# Recognition of ribosomal protein bS20 by a helical minibinder

The surface covered by the binder was a stretch of helices on bS20, a protein of the bacterial small ribosomal subunit. It combined a patch of aliphatic side chains with a border rich in lysine and arginine. The binder, a chain of 90 residues, lay against it mainly through its third helix.

Target sequence: MASSEEKRYQQSVKRHDRNQSVKSRLKTTIKKVIAATEAKDPAATETELRLAASELQKAGRKRILHPNTASRRVARLSRLVQKSKSAAVSA

Starting binder sequence: GVRRIDRRVRRLGRMIQRVARKVKRGEDVEEDLERLMSMVVKLFKATLEEAEKLKEEGDEDALMELMEIKLMLIILHQELMRLKREARAQ

Folding the sequences together gives this model.
């Protein structure tokens, strides 16, 4: 019968893989925001920023990120969203 | 570090807002804009240097935060270019 130690190891690998997948998605989303901003596509910029903020909030709730870290980064992304919207509207 | 770069970028944002109000009032902002553009260049260089340090340290979480701060800097740079065009149109 598999040991308790082996079960704990398998669960830690599964949790690590899930956490890395979430962090990888966040990284990809931020890169998409950068690309959209450089392409001067404010609608895509806002969409990707909103998605990134949602993912950060979820990661904080699931303790993938420390809640304080998640809150700080969400606040930064909220400022980014506001700046992005102001730039798009002032035409 | 990342925190210091974040503080400098937030300060730049406040300085850009003040210059935007000067432009609205029709004030001469040529020297203000030149100073702010120089700060933008220095901050981009600082983010590149910090990114190299963080890669060597393997601090992926800090690198992610730095990417977010760099994005703010990109947006502020675009805002500054817009102010430059606006000031010339007056």
């Amino acid at each position: 019968m598999a040991s308790s130690e082996e079960k704990r190891y398998q669960q830690s690998v599964k949790r690590h893989d899930r956490n890395q997948s979430v962090k990888s998605r966040l990284k990809t989303t931020i890169k998409k925001v950068i690309a959209a901003t450089e392409a001067k596509d404010p609608a895509a910029t806002e969409t990707e920023l909103r998605l990134a903020a949602s993912e950060l909030q979820k990661a904080g709730r699931k303790r993938i990120l420390h809640p304080n870290t998640a809150s700080r980064r969400v606040a930064r992304l909220s400022r980014l969203v506001q700046k992005s919207k102001s730039a798009a509207v002032s035409a | 570090g990342v925190r210091r770069i974040d503080r400098r970028v937030r300060r730049l944002g406040r300085m850009i807002q003040r210059v935007a109000r000067k432009v609205k009032r029709g004030e001469d902002v040529e020297e203000d804009l030149e100073r702010l553009m120089s700060m933008v260049v220095k901050l981009f260089k600082a983010t590149l240097e910090e990114a190299e340090k963080l890669k060597e340290e393997g601090d992926e979480d800090a690198l992610m935060e730095l990417m977010e701060i760099k994005l703010m800097l990109i947006i502020l740079h675009q805002e500054l270019m817009r102010l430059k065009r606006e000031a010339r149109a007056q």

Structures and outcomes alike were computed rather than measured, with each substitution judged by how a predictive model rated the interface. Every design was made from, and compared with, the best one so far, called the incumbent. All substitutions were in the binder, on its third helix unless otherwise stated.

## Design 1: E65A

The binder's Glu65 formed salt bridges with target Arg72 and Arg76 and rested against Arg73. With alanine in its place, the predicted effect was strongly negative, and the starting design remained the incumbent. The binder could no longer be placed with confidence, probably because a methyl group offered the arginine cluster neither charge nor reach.

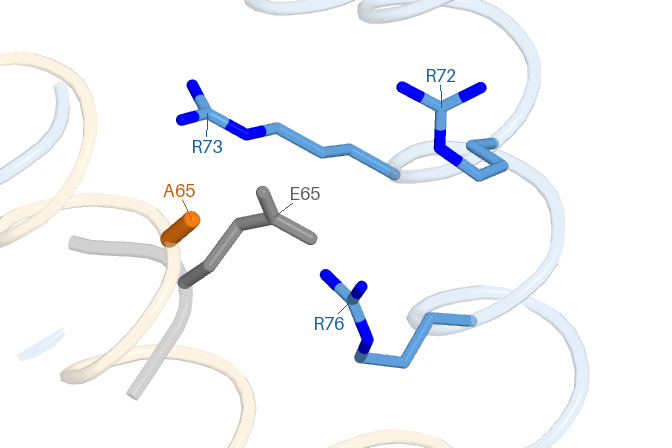
E65A beside target Arg72, Arg73 and Arg76, with the old side chain in gray, the new one in orange and target residues in blue. Dashes in these pictures mark polar contacts in a single prediction; some don't hold up in repeat predictions, and the text doesn't count them.

## Design 2: E65L

The same glutamate, facing target Arg72, Arg73 and Arg76, was changed to leucine. This design was predicted to bind far more weakly and was dropped. Again no reliable arrangement of the complex emerged. Leucine is close to glutamate in bulk but has no charge, which suggested that filling the space was not enough.

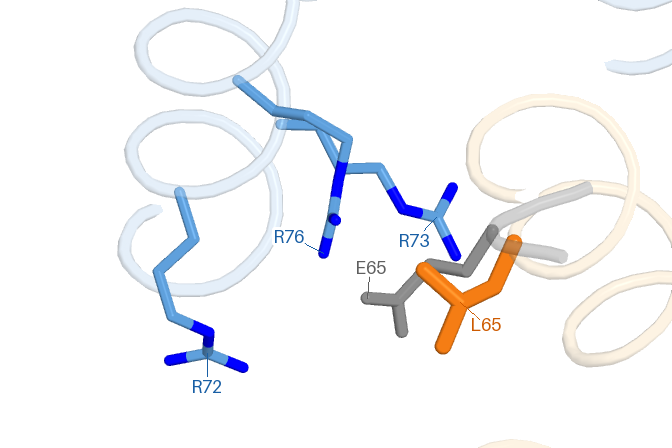
E65L with target Arg72, Arg73 and Arg76.

## Design 3: L71V

Binder Leu71, which touched target Val33, Ile34, Thr37 and Leu80, was shortened to valine. Predicted affinity rose, and the design became the incumbent. Valine kept the hydrophobic partners but gave up Thr37, which now met binder Ile74 and Ile75, while binder Gln78 came against target Lys40. The smaller side chain may have let this end of the helix settle closer.

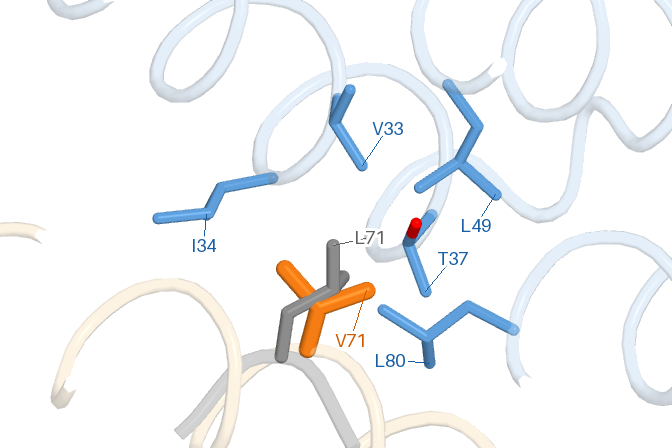
L71V among target Val33, Ile34, Thr37, Leu49 and Leu80.

## Design 4: M64I

Isoleucine replaced binder Met64, which in the incumbent lay against target Lys27 and Ile30. The substitution was predicted to be helpful and was carried forward alongside L71V.

Ile64 touched only Lys27, but its neighbors gained: binder Glu60 formed a salt bridge with that lysine, Asp61 leaned on target Lys23, and Met67 reached target Lys31. A compact, β-branched residue perhaps left them better placed than the long methionine had.

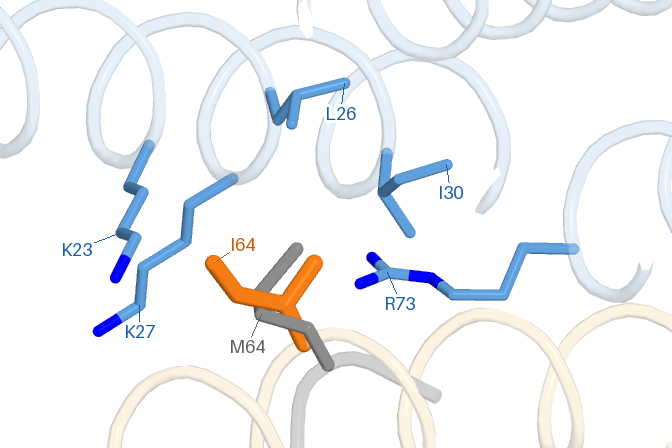
M64I near target Lys23, Leu26, Lys27, Ile30 and Arg73.

## Design 5: E60L and E68D

Binder Glu60, paired with target Lys27, became leucine. Binder Glu68, which touched target Ile30 and Leu77 and bridged to Arg73 and Arg76, became aspartate. The result was far inferior by the score, and neither change was kept.

The binder shifted, with Leu60 against target Gln20, Lys23 and Ser24. Asp68 paired with Arg72 and Arg76 but missed the hydrophobic residues, and Asp6 in the binder's first helix lost its bridge to Arg76. Either substitution could have contributed.

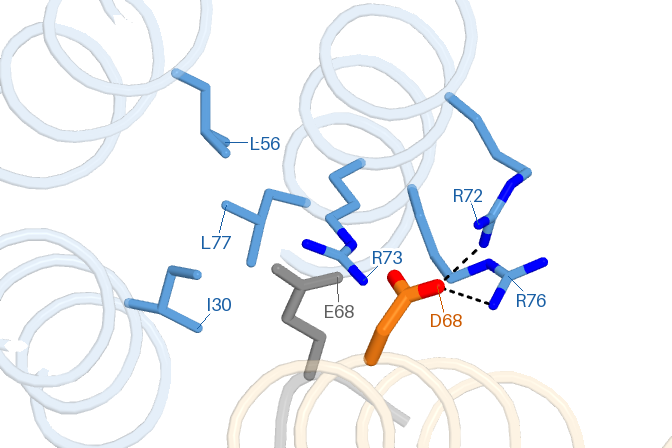
E68D with target Ile30, Leu56, Arg72, Arg73, Arg76 and Leu77.

## Design 6: I64L and Q78Y

Leucine replaced binder Ile64, which touched target Lys27, and tyrosine replaced Gln78, which hydrogen-bonded to the backbone of target Thr37 and lay against Lys40. Predicted affinity fell steeply, so the incumbent stood.

Leu64 spread across target Leu26, Lys27, Ile30 and Arg73. Tyr78 touched Thr37 and Lys40 without the hydrogen bond, and binder Ile74 left target Glu38. Broader contact did not bring a better prediction, though this pair alone could not show which change was responsible.

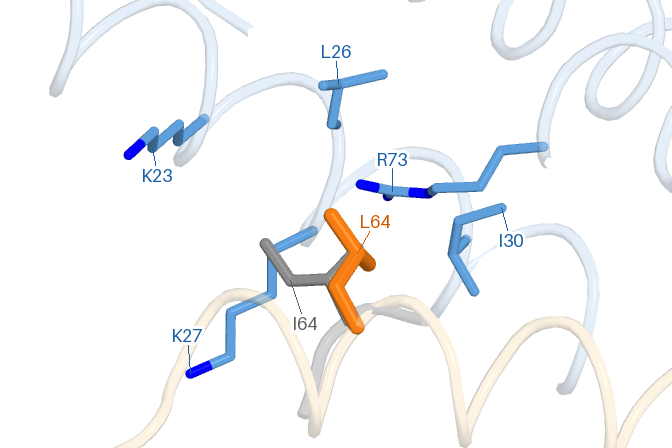
I64L near target Lys23, Leu26, Lys27, Ile30 and Arg73.

## Design 7: E65D and I74R

Binder Glu65, in the target's arginine cluster, was shortened to aspartate, while Ile74, against target Thr37 and Glu38, became arginine. The pair was predicted to be very harmful and was discarded.

Asp65 bridged to Arg72, Arg73 and Arg76, and Arg74 to Glu38. However, binder Asp61 moved from target Lys23 to Arg73, and binder Glu68 lost its bridge to Arg73. The new ion pairs may have come at the expense of better-placed ones, but the two substitutions could not be separated.

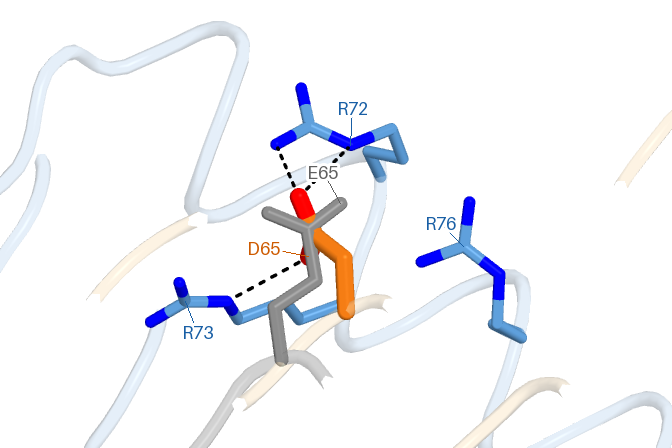
E65D with target Arg72, Arg73 and Arg76.

## Design 8: D61F and Q78E

Phenylalanine replaced binder Asp61, the salt-bridge partner of target Lys23, and glutamate replaced Gln78, which met target Thr37 and Lys40. The predicted effect was large and negative, leaving the incumbent unchanged.

Phe61 lay on target Leu26 and Lys27, and binder Met67 lost touch with target Ile30 and Lys31. Glu78 only grazed Lys40, despite their opposite charges. The lost ion pair, the bulky ring and the lost hydrogen bond were all possible causes.

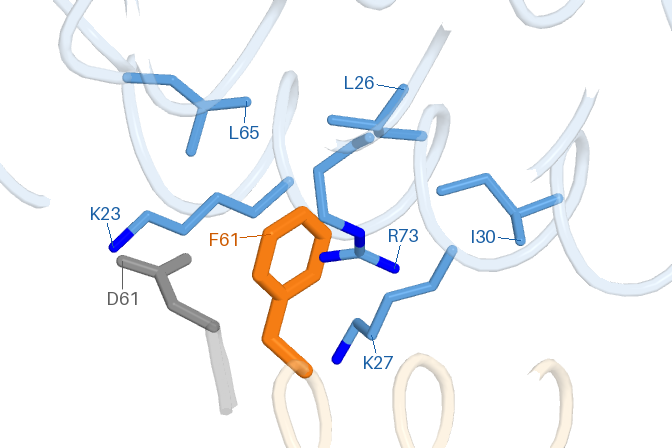
D61F near target Lys23, Leu26, Lys27, Ile30, Leu65 and Arg73.

## Design 9: E49A

Glu49, in the binder's second helix, had no lasting contact with the target and was changed to alanine. The substitution was predicted to be harmless but no improvement, and it was not adopted. Alanine likewise stayed clear of the target, which probably explained the indifference.

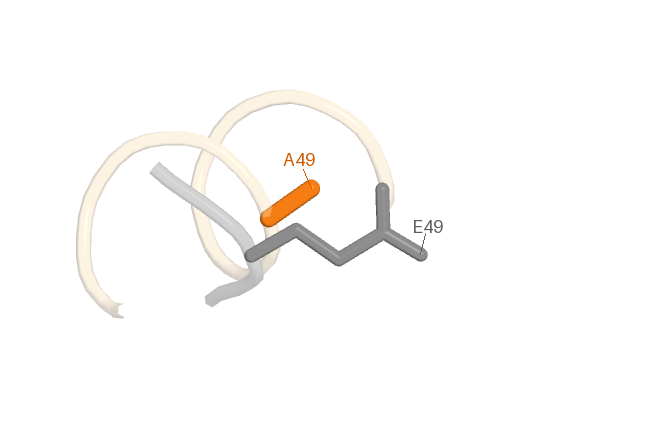
E49A, with no target residue close enough to be drawn.

## Design 10: E60L

Binder Glu60, which rested on target Lys27 and paired with its charge, was changed to leucine, this time alone. The design was predicted to bind much more weakly and was set aside.

Leu60 touched Lys23 and Lys27 but could form no salt bridge. Binder Asp61 also lost Lys23, and Ile64 lost Lys27. Removing the acid seemed to loosen this whole end of the interface.

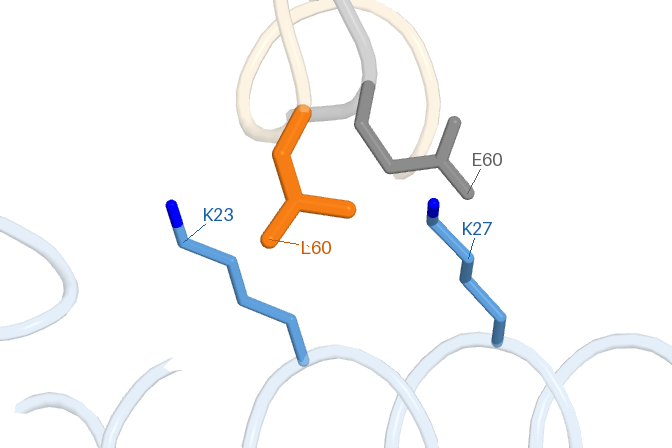
E60L with target Lys23 and Lys27.

## Design 11: E60L and L63E

The partner of target Lys27, binder Glu60, again became leucine, while Leu63, which had no persistent target contact, became glutamate. This combination was superior by the score and took over as the incumbent.

Glu63 now formed the salt bridge with Lys27, and Leu60 lay against target Lys23. Since the design differed from the preceding one only by L63E, that substitution accounted for the recovery. Lys27 apparently needed an acidic partner, which could be supplied from the next turn of the helix.

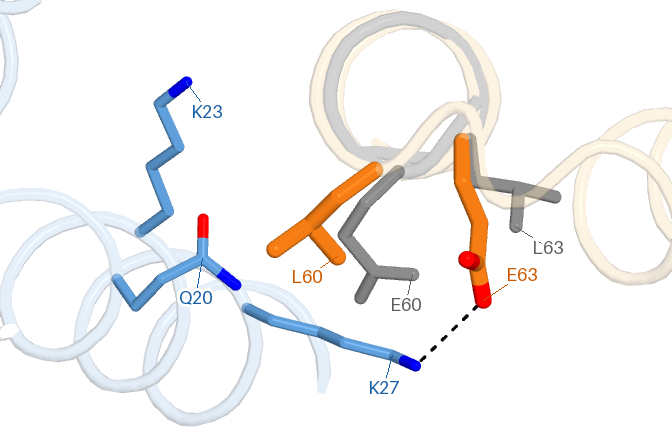
E60L and L63E with target Gln20, Lys23 and Lys27.

## Design 12: E68D and M81E

Aspartate replaced binder Glu68, which touched target Ile30, Leu77, Arg73 and Arg76. Glutamate replaced Met81, which made no regular contact with the target. Predicted affinity dropped sharply, and both changes were rejected.

The binder moved, and Asp68 retained only Arg76, while Glu81 remained out of contact. Binder Glu65 lost its bridge to target Arg72, and Asp6 its bridge to Arg76. The rearrangement plausibly reflected the shorter reach of aspartate.

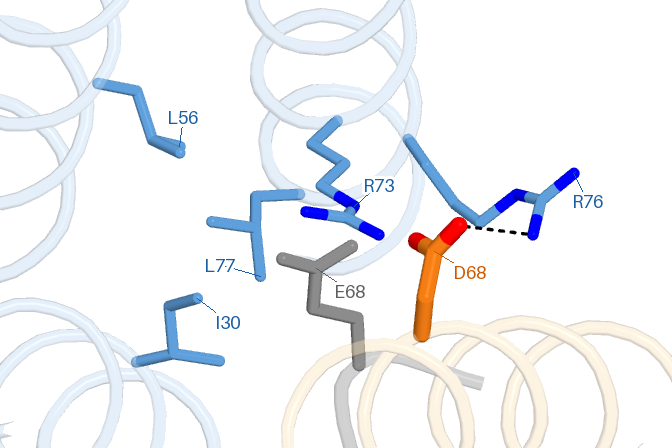
E68D with target Ile30, Leu56, Arg73, Arg76 and Leu77.

## Design 13: E68D and I74L

The same shortening of binder Glu68 was combined with leucine in place of Ile74, which touched target Thr37 and Glu38. This design was inferior by the score and was not retained.

The binder again shifted. Asp68 engaged target Arg76 and touched Arg73 but not Ile30 or Leu77, while Leu74 met target Leu80 instead. The recurring displacement cast suspicion on the shared aspartate.

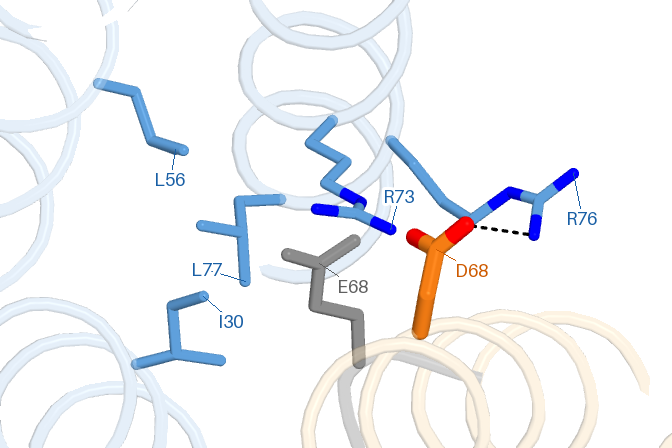
E68D beside target Ile30, Leu56, Arg73, Arg76 and Leu77.

## Design 14: E68D

Binder Glu68, spanning target Ile30, Leu77, Arg73 and Arg76, was now changed to aspartate by itself. The predicted effect was negative, and the incumbent held.

Asp68 contacted only Arg76, and the binder shifted, separating its Ile64 from target Leu26 and breaking the bridges from Asp6 to Arg76 and Glu65 to Arg72. Glutamate's extra methylene probably allowed it to touch the hydrophobic patch while reaching the arginines. By comparison, I74L seemed to have added little in design 13, whereas M81E may have deepened the loss in design 12, for reasons the contacts did not explain.

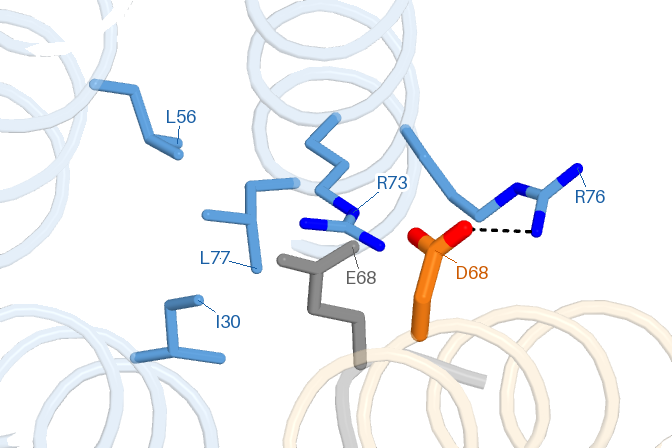
E68D and the nearby target Ile30, Leu56, Arg73, Arg76 and Leu77.

## Design 15: M72D

Binder Met72, lying against target Leu80 and Lys83, became aspartate. Predicted affinity stayed about level, so methionine was kept. Asp72 still touched Leu80 and formed a salt bridge with Lys83, while binder Glu79 lost its own bridge to that lysine. One ion pair seemed simply to have replaced another.

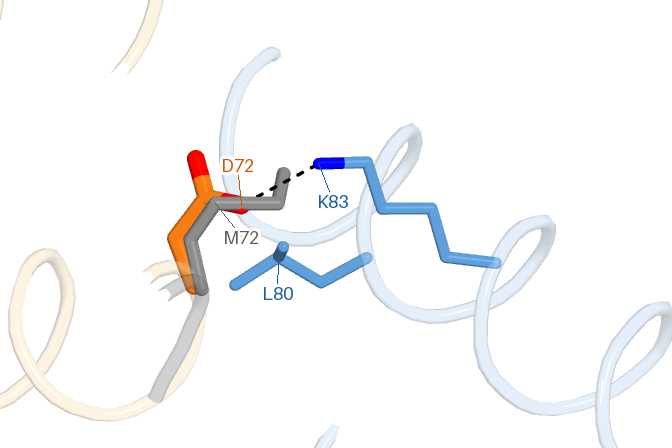
M72D with target Leu80 and Lys83.

## Design 16: Q78Y

Tyrosine alone replaced binder Gln78, which hydrogen-bonded to the backbone of target Thr37 and touched Lys40. The predicted effect was neutral, and the change was not carried forward.

Tyr78 lay against Thr37 and Lys40 and hydrogen-bonded to the backbone of target Glu38, while binder Ile75 left Thr37. This tolerance pointed to I64L as the likelier cause of the loss in design 6, although the incumbent had changed since then.

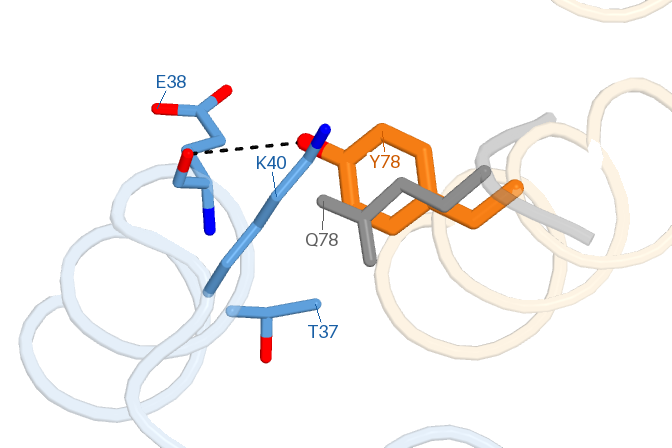
Q78Y with target Thr37, Glu38 and Lys40.

## Design 17: E65N

Binder Glu65, bridging to target Arg72 and Arg76 and touching Arg73, became asparagine. The substitution was predicted to be severely harmful and was dropped.

Asn65 touched only Arg73, and binder Glu68 and Ile69 lost contact with target Ile30 and Arg76, respectively. Taken with alanine and leucine, this implied a need for negative charge. Length might also matter, but aspartate had been tried only alongside I74R.

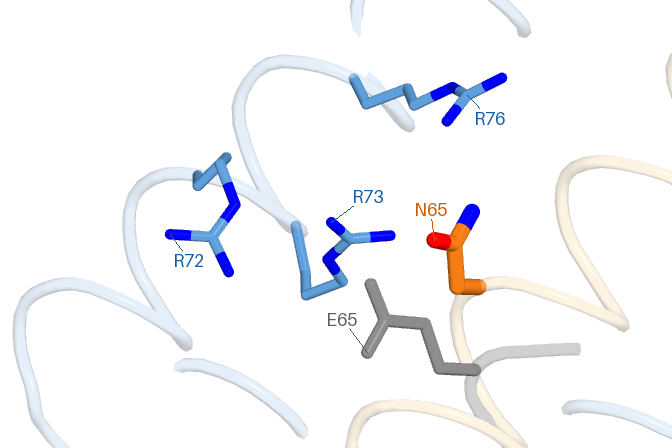
E65N with target Arg72, Arg73 and Arg76.

## Design 18: Q78L

Leucine replaced binder Gln78, the neighbor of target Thr37 and Lys40. The design was predicted to bind about as tightly as the incumbent, which stayed in place. Leu78 only brushed Thr37, Lys40, Ala88 and Val89 on the target, and binder Val71 gained contact with target Ile34. Glutamine's hydrogen bond therefore appeared dispensable.

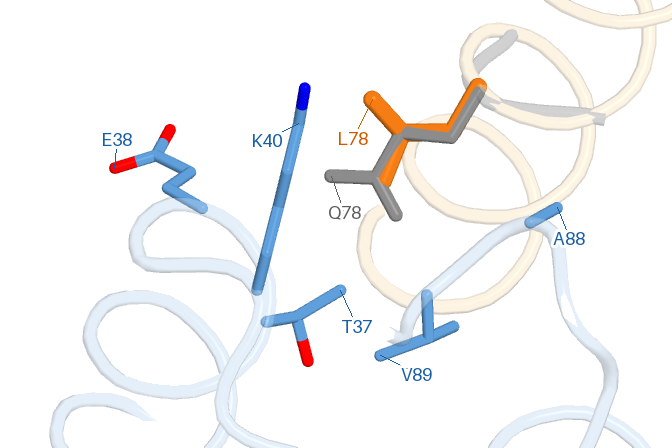
Q78L near target Thr37, Glu38, Lys40, Ala88 and Val89.

## Design 19: E79N

Binder Glu79, paired with target Lys83, was changed to asparagine. The score was essentially unchanged, and glutamate was retained. Asn79 lost the salt bridge and made only slight contact with target Ala87. An ion pair at the edge of an interface competes with water, which may be why this one counted for little.

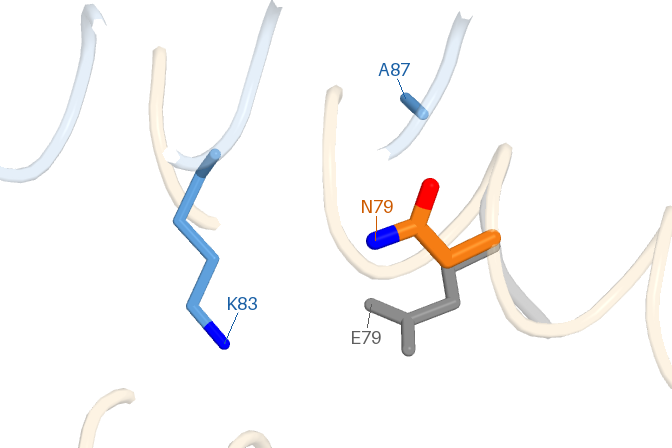
E79N with target Lys83 and Ala87.

## The final design

The best design overall was design 11, carrying E60L, L63E, M64I and L71V. It was predicted to bind far more tightly than the starting binder, and its interface was modelled with confidence.

Final binder sequence: GVRRIDRRVRRLGRMIQRVARKVKRGEDVEEDLERLMSMVVKLFKATLEEAEKLKEEGDLDAEIELMEIKVMLIILHQELMRLKREARAQ

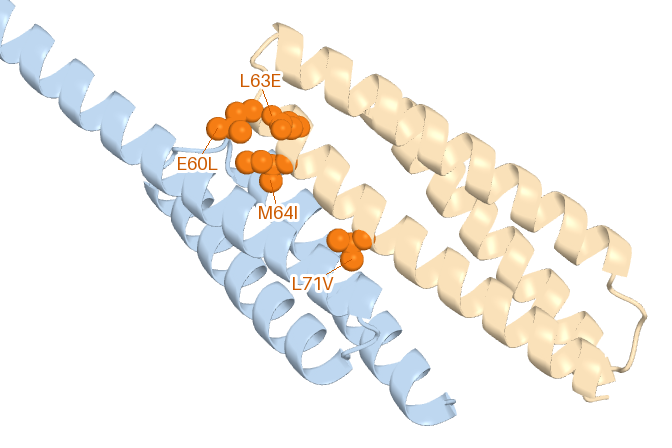
The final complex, with the target in pale blue, the binder in pale orange and the side chains that differ from the start as orange spheres.

## What the target wants from a binder

The predictions favored a helix that set acidic side chains against the target's basic border. Glutamates at binder positions 65 and 68 served the cluster of target Arg72, Arg73 and Arg76, with Glu68 also reaching Ile30 and Leu77. Target Lys27 called for an acid too, and the best arrangement put glutamate at binder position 63 with leucine at 60. Binder Asp61 paired with target Lys23, though its contribution was never isolated.

Along the hydrophobic patch, the predictions preferred compact, β-branched residues: isoleucine at binder position 64, near target Leu26 and Lys27, and valine at 71, against Val33 and Leu80. Binder Met67, Ile74 and Ile75 completed this face. Positions 49, 72, 78 and 79 each tolerated the single substitutions tried there, without gain.

The changes to avoid, by these predictions, were removing the charge at position 65, shortening Glu68 and leaving target Lys27 without an acidic partner. Added bulk or new ion pairs also deserved caution when they disturbed the contacts of neighboring residues.